The target was small ribosomal subunit protein bS6 from Chloroflexota: MREYELTYIVRPDIDDEAVATVASRVEQTITANGGRVLKSTSWGKRRLAYPIRRYNEGTYILLRAEMADRAIREVERQLKLSEDVIRHLLVRVEEPEAAEAAVPPEPPAQPEAPAE

The starting antibody Fv, numbered sequentially along each chain, was: VH: EVKLHQSGAELVNPGASVKISCKAPGYISNFPKTEWVKQRPGHGLEWIGEINRKRGITNYNEKFKDKATFTADTSSNTAYMQLSSLTSDDSAVYYCAKGLYAYWGQGTTVTVSS VL: DIELTQSPSSMYASLGERVTITCKASQDIDDDLNWFQQKPGKSPKTLIYHADFLNDGVPSRFSGSGSGQDYSLIISSLEFEDMGIYYCLQLLGNVDTFGGGTKLELK

Predicted complex (target, then binder):
């Protein structure tokens, strides 16, 4: 079981209740597969570096969790099949959450943006 | 193994319209978006557009905005594509897909007599 | 529109060989790429979604790799049932687009 940082971007054109439902489902997938959610924070709606599927912005959610291979696979499956999550990035944390006050102040680096 | 079920083949005259159905079984119906794709013999595949029945949103490829019309019936978990003013260029196999293309229909062949 | 260029357009391989098919995008598509197989007269069957995630029921000899603009589908040990045409598909752009296909034939 290792600690992970998951950043995912929810399409901007759904209301706060629908965003909360998406977030709740991600957390449920983690816990149902033996993981533990440490923290989940919305960074709110932000502009994207480039359009994704006609969206120029999205709601960023940052989640820290402890997961093993099963939970990782199921979360990845859920996010890759989600029609409401337009992007996600899962990164392994090298230092455990309990040892430091790590707060990711920025979303992960964006992929190479297409020219506009 | 798990497939969307599409309506059967159509043979039609130029200028006519056809309506193709796409029904999702079981849990696949929980994916509200349906993608529509055209495949012509010896050519690549072309995205026609999509309908999201939960959001009431349609997106059309500009090439097909005057050709295709999407509707859906939530009670039967069925999406529809109507193709209008048919010409020989519309002769193709048409597919639906759901779950961001994880699941495909069996295809519907449309043949426009010329 | 984002163009996808598949290579090769066709190839021959023997049973048991490792096969690699490539797909190059005209811009970074951030792993938003599927691979599917289509046999003559049959509907597509998705093998890989999101660049490297194996679809349910697909044999483990299939895998995907790549990032940015360059993606590959790998068959670790070719079997007779793997004959057909393989396509890549991207979902990042405003218009979903498809590769031209790679026809895989047994030698």
């Amino acid at each position: 079981m290792r600690e992970y940082e998951l950043t995912y971007i929810v399409r901007p054109d759904i209301d706060d209740e629908a965003v909360a439902t998406v977030a709740s489902r991600v957390e449920q997938t983690i816990t149902a597969n033996g993981g533990r959610v440490l923290k989940s924070t919305s960074w709110g709606k932000r502009r994207l570096a480039y359009p994704i599927r006609r969206y120029n912005e999205g709601t960023y959610i940052l989640l820290r969790a402890e997961m093993a291979d099963r939970a990782i696979r199921e979360v990845e499956r859920q996010l890759k099949l989600s029609e409401d999550v337009i992007r996600h990035l899962l990164v392994r944390v090298e230092e455990p959450e309990a040892a430091e006050a790590a707060v990711p102040p920025e979303p992960p680096a964006q992929p190479e943006a297409p020219a506009e | 193994e798990v497939k969307l079920h599409q309506s059967g083949a159509e043979l039609v005259n130029p200028g006519a319209s056809v309506k193709i159905s796409c029904k999702a079984p079981g849990y696949i119906s929980n994916f509200p978006k349906t993608e529509w794709v055209k495949q012509r013999p010896g050519h690549g595949l072309e995205w026609i557009g999509e309908i999201n029945r939960k959001r009431g949103i349609t997106n059309y490829n500009e090439k097909f905005k005057d050709k295709a019309t999407f509707t859906a019936d939530t009670s039967s978990n069925t999406a529809y594509m109507q193709l209008s003013s048919l010409t020989s260029d519309d002769s193709a196999v048409y597919y639906c897909a759901k779950g961001l293309y994880a699941y495909w229909g069996q295809g519907t062949t449309v043949t426009v007599s010329s | 529109d984002i163009e996808l260029t598949q290579s090769p357009s066709s190839m021959y391989a023997s049973l048991g060989e490792r096969v690699t098919i490539t797909c190059k995008a005209s811009q970074d598509i951030d792993d938003d790429l599927n691979w599917f197989q289509q046999k003559p007269g049959k509907s597509p069957k998705t093998l890989i979604y999101h660049a490297d995630f194996l679809n349910d029921g697909v044999p483990s000899r299939f895998s995907g790799s790549g990032s940015g603009q360059d993606y590959s589908l790998i068959i670790s040990s070719l079997e007779f049932e793997d004959m057909g045409i393989y396509y890549c598909l991207q979902l990042l752009g405003n218009v979903d687009t498809f590769g031209g296909g790679t026809k895989l034939e047994l030698k």

All structures and outcomes here came from computer prediction, and none was measured in an experiment.

## Variant 1: VH positions 30 and 52

With VH Asn30 to Thr and VH Asn52 to Asp, the modelled interface improved. Position 30 in CDR-H1 had no stable target contact before or after. In CDR-H2, Asn52 had only grazed the target's Arg11 and Glu83, whereas Asp formed a salt bridge with Arg11. Elsewhere, VH Trp47 gained packing on target Arg54, VH Lys33 came close to like charges, and VH Pro32 and VL Phe53 lost some packing.

The salt bridge was the likeliest source of the gain, although neither edit was tested alone. Both were carried into the new baseline.

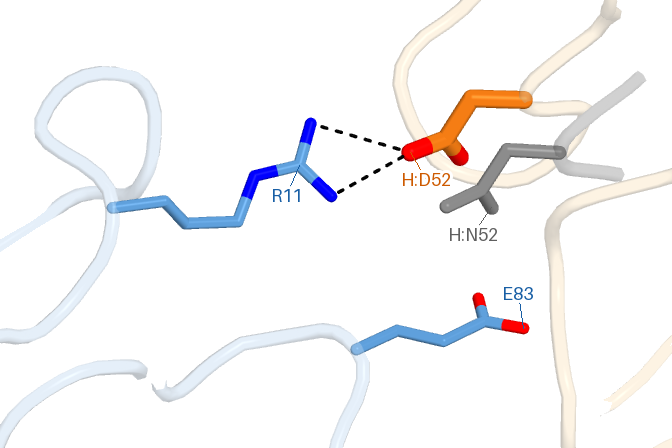
VH Asn52 to Asp beside target Arg11 and Glu83, with the old side chain in gray, the new one in orange and target residues in blue. These views use one predicted model apiece and draw its polar contacts as dashes; the text goes by what most predictions agree on, which may be fewer bonds.

## Variant 2: VL position 91

VL Leu91 to Phe was predicted to be neutral. The larger ring packed against target Arg53, which this CDR-L3 leucine had scarcely reached. VL Asp30 and His50 also gained hydrogen bonds to the target, while VL Asp52 lost its salt bridge with target Lys80. The exchange brought no net advantage, so Leu stayed.

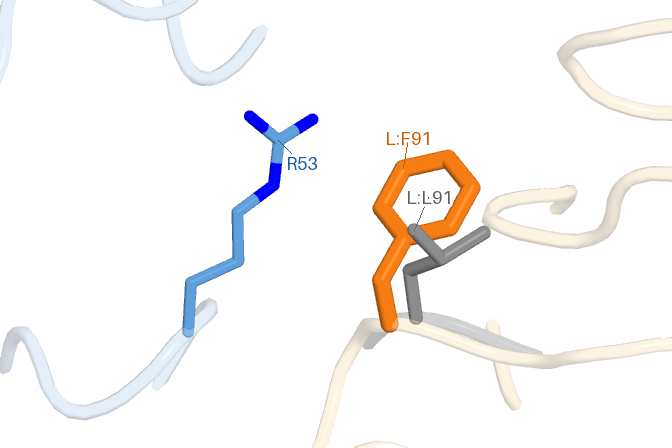
VL Leu91 to Phe, shown with target Arg53.

## Variant 3: VH position 100 and VL position 92

Combining VH Leu100 to Lys with VL Leu92 to His ranked lower than the baseline. In CDR-H3, Leu100 had packed on target Glu83. Lys instead lay against Leu81 and hydrogen bonded to the backbone of Lys80 and Ser82, but brought its positive charge near the target's Arg53.

In CDR-L3, Leu92 had rested on target Tyr50 and Ile52 and made a backbone-to-backbone hydrogen bond with Arg53. His kept only a faint contact with Arg53. Charge repulsion, the loosened CDR-L3 or both could have been responsible, and the pair was dropped.

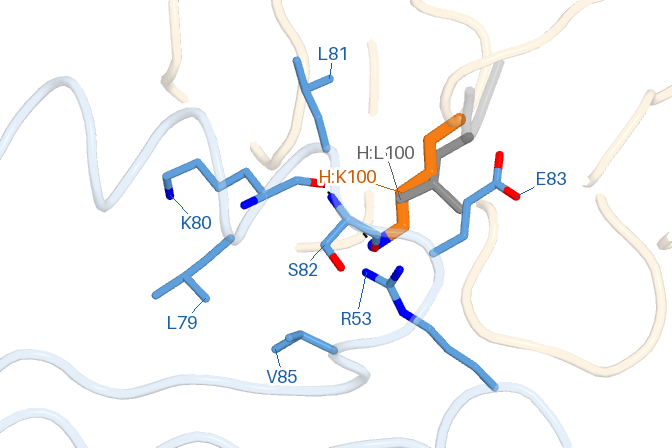
VH Leu100 to Lys among target residues including Arg53, Lys80, Leu81, Ser82 and Glu83.

## Variant 4: VH position 31

VH Phe31 to Tyr left the ranking essentially unchanged. Either ring packed on target Glu83 from CDR-H1, and the added hydroxyl found no hydrogen bond partner on the target. VH Gly99 lost its backbone hydrogen bond to Glu83 without evident cost. Phe was retained.

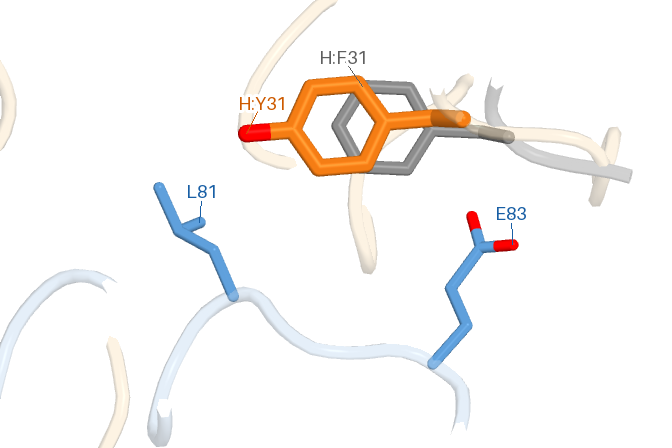
VH Phe31 to Tyr beside target Leu81 and Glu83.

## Variant 5: VL position 92

The modelled interface deteriorated with VL Leu92 to Val. The backbone hydrogen bond to target Arg53 survived, but the packing on Tyr50 and Ile52 disappeared. Valine is hydrophobic too, but shorter, so reach probably mattered. His had lost the same packing in variant 3, which was consistent with this patch favoring a nonpolar side chain of leucine's length. Leu stayed.

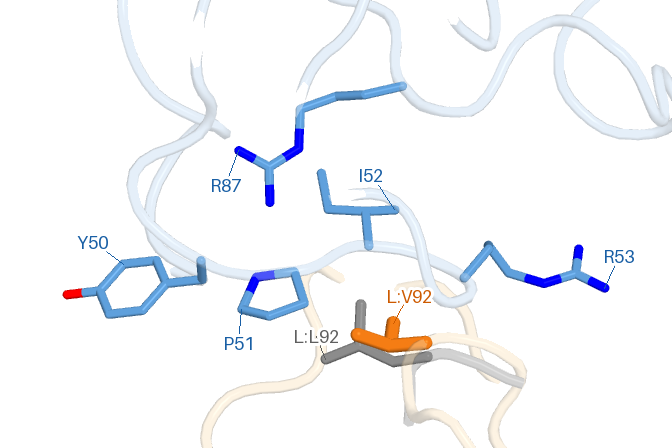
VL Leu92 to Val near target Tyr50, Pro51, Ile52, Arg53 and Arg87.

## Variant 6: VL position 53

VL Phe53 to Leu ranked about level with the baseline. Both CDR-L2 side chains lay against Arg77 and Lys80 on the target helix, and VL Tyr49 picked up a hydrogen bond to Arg77. The long carbon stems of arginine and lysine offer nonpolar surface, which apparently did not require an aromatic partner. The edit was not kept.

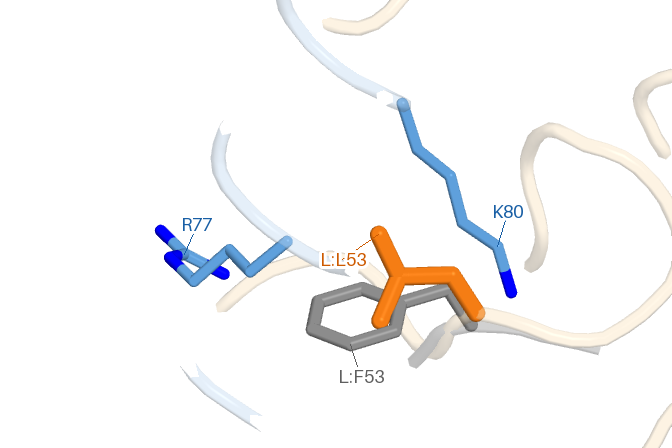
VL Phe53 to Leu, shown with target Arg77 and Lys80.

## Variant 7: VL position 93

VL Gly93 to Ser was predicted to be deleterious and was discarded. Both residues made only marginal contact with target Arg53 and Arg54, so the contacts did not explain the result. Glycine allows backbone angles that are costly for other residues, and CDR-L3 may have needed that freedom, but this remained a guess.

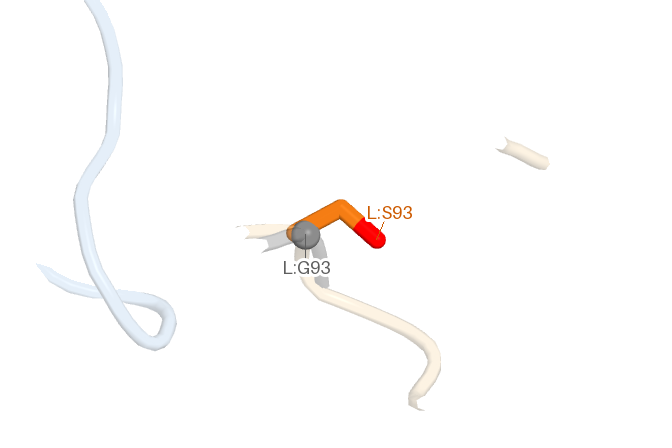
VL Gly93 to Ser, with no target residue close enough to be drawn.

## Variant 8: VL positions 32 and 94

Together, VL Asp32 to Leu and VL Asn94 to Ser made no clear difference to the ranking. Asp32 in CDR-L1 had formed salt bridges with target Arg53 and Arg87, while Leu merely brushed Ile52. In CDR-L3, Ser kept the backbone hydrogen bond to target Arg54 but lost the packing Asn had made there.

Those lost contacts may have contributed little, or one edit may have masked the other. Neither was carried forward.

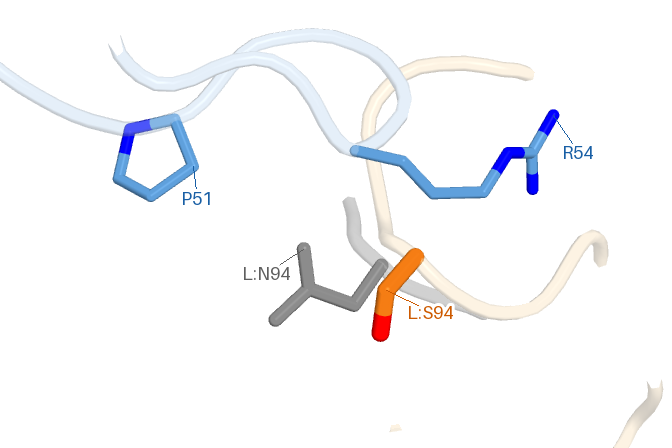
VL Asn94 to Ser beside target Pro51 and Arg54.

## Variant 9: VL position 53

The prediction for VL Phe53 to Tyr was neutral. Tyr covered target Arg77 and Lys80 as Phe had, with no new hydrogen bond. Phe, Leu and Tyr all ranking alike suggested that this site accepted a range of bulky side chains. The baseline kept Phe.

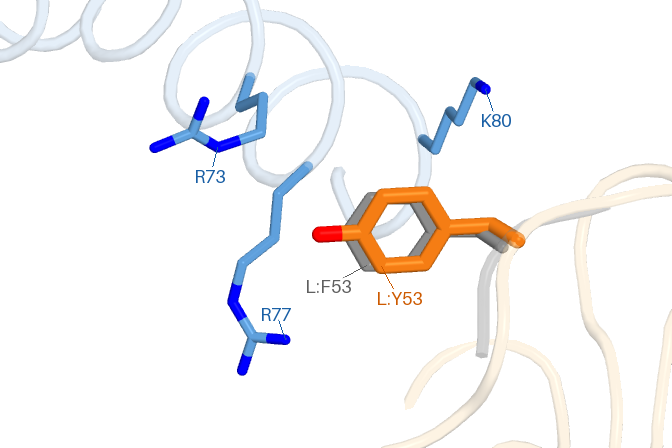
VL Phe53 to Tyr near target Arg73, Arg77 and Lys80.

## Variant 10: VL positions 49 and 56

A variant carrying VL Tyr49 to His and VL Asp56 to Glu ranked much the same as the baseline. Framework Tyr49 had packed on target Lys80 and Leu81, and the smaller His retained only Leu81. In CDR-L2, Glu hardly contacted target Arg77, where Asp had made a salt bridge. Keeping the charge therefore did not preserve the pairing, though the losses seemed tolerable. Both edits were set aside.

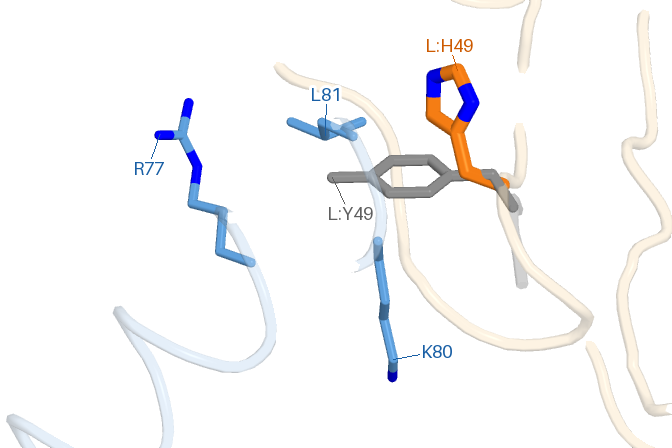
VL Tyr49 to His, shown with target Arg77, Lys80 and Leu81.

## Variant 11: VH position 32

VH Pro32 to Ser ranked higher and became part of the baseline. Pro had sat at the fringe of target Glu83, whereas Ser made a backbone hydrogen bond to it, and the one from VH Gly99 disappeared. Proline lacks an amide hydrogen and restricts the backbone, so replacing it plausibly gave CDR-H1 a donor and the freedom to engage Glu83 better.

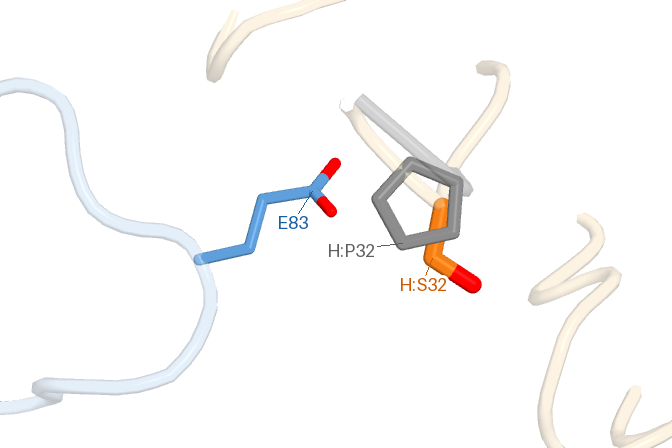
VH Pro32 to Ser beside target Glu83.

## Variant 12: VH position 57

Next, VH Ile57 to Leu was predicted to be neutral. This CDR-H2 residue went from grazing target Asp13 to grazing both Asp13 and Arg11, and VH Leu100 gained packing on target Leu81. Rearranging a nonpolar side chain so loosely engaged with a charged loop apparently mattered little. Ile remained.

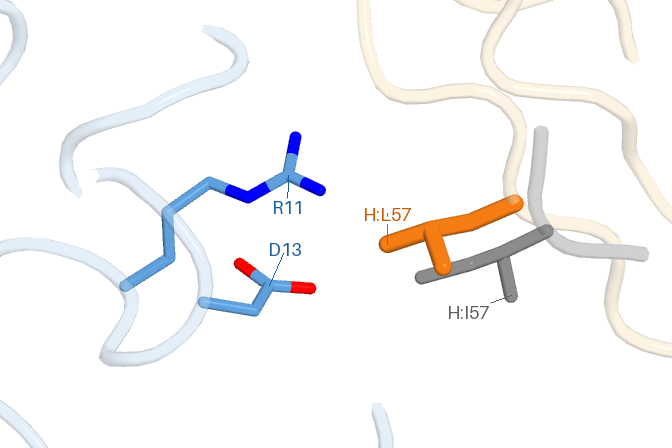
VH Ile57 to Leu near target Arg11 and Asp13.

## Variant 13: VL position 56

With VL Asp56 to Thr, the modelled interface held steady. A hydrogen bond to target Arg77 replaced the salt bridge. Together with the Glu result in variant 10, this suggested that the charge pair was dispensable, as exposed salt bridges often are when water competes for both partners. Asp was left in place.

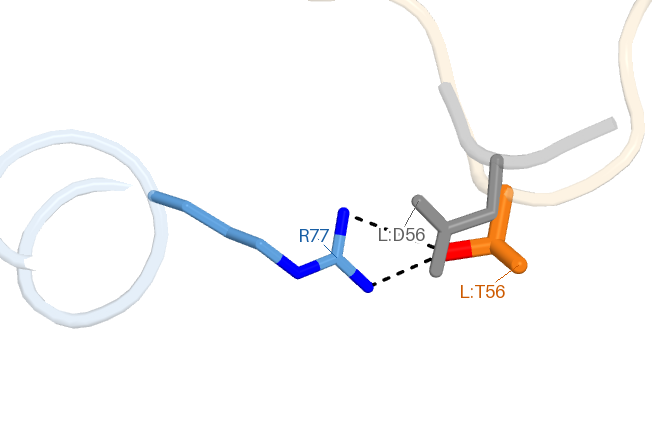
VL Asp56 to Thr, shown with target Arg77.

## Variant 14: VL position 30

VL Asp30 to Glu ranked neither better nor worse. The longer CDR-L1 side chain kept the salt bridge with Arg87 on a target strand, packed on Arg87 and Tyr50, and hydrogen bonded to Tyr50. VH Ser32 also gained a hydrogen bond to target Glu83, and VH Leu100 packed on target Leu81. It was unclear why the richer contacts brought no gain, and the edit was not adopted.

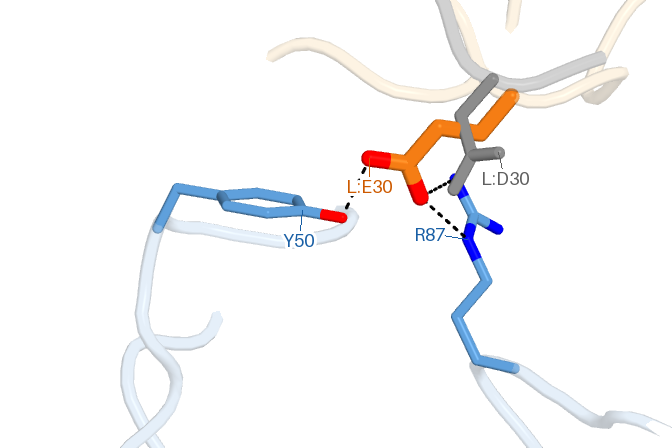
VL Asp30 to Glu beside target Tyr50 and Arg87.

## Variant 15: VH position 102

VH Ala102 to Ile was predicted to be beneficial and was kept. Ala in CDR-H3 had hardly reached Leu81 on the target helix, but Ile packed against it. VH Leu100 also settled on Leu81 and VL Phe53 on target Glu76, while VL Asp52 lost its salt bridge with target Lys80.

Covering more of the hydrophobic Leu81 probably drove the gain. The Leu100 contact had also appeared in neutral variants 12 and 14, which pointed to the isoleucine itself.

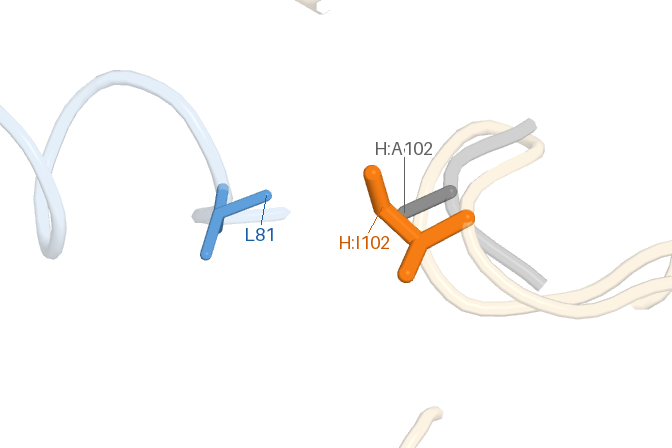
VH Ala102 to Ile, shown with target Leu81.

## The resulting design

The best design was variant 15, carrying VH Asn30 to Thr, Pro32 to Ser, Asn52 to Asp and Ala102 to Ile, with VL unchanged. It ranked far better than the start, although its predicted interface was only moderately confident.

Its sequence was: VH: EVKLHQSGAELVNPGASVKISCKAPGYISTFSKTEWVKQRPGHGLEWIGEIDRKRGITNYNEKFKDKATFTADTSSNTAYMQLSSLTSDDSAVYYCAKGLYIYWGQGTTVTVSS VL: DIELTQSPSSMYASLGERVTITCKASQDIDDDLNWFQQKPGKSPKTLIYHADFLNDGVPSRFSGSGSGQDYSLIISSLEFEDMGIYYCLQLLGNVDTFGGGTKLELK

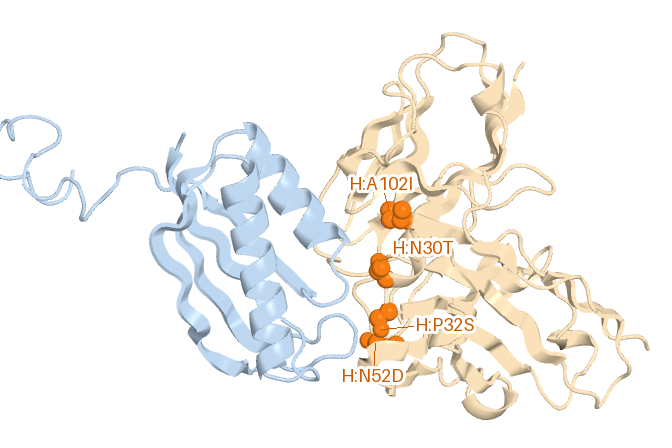
The whole final complex, with the target in pale blue, the binder in pale orange and side chains that differ from the start as orange spheres.

## What the predictions favored

The predictions favored nonpolar side chains long enough to reach the target's hydrophobic spots: VH Ile102 alongside Leu100 for target Leu81, and VL Leu92 for target Ile52. They also favored a residue at VH 32 able to hydrogen bond to target Glu83 through its backbone and, on the evidence of a paired edit, Asp at VH 52 facing target Arg11.

In the final model, VL Leu91, Leu92 and Asn94 held the target's Arg53 and Arg54 through backbone hydrogen bonds, while VL Asp32, VL Asp96 and VH Glu50 supplied complementary negative charge. Contacts with target Arg77 and Lys80 were more forgiving, and extra contacts alone did not guarantee a higher rank.

The predictions argued against shortening VL Leu92 to Val, replacing VL Gly93 with Ser, and combining Lys at VH 100, close to target Arg53, with His at VL 92.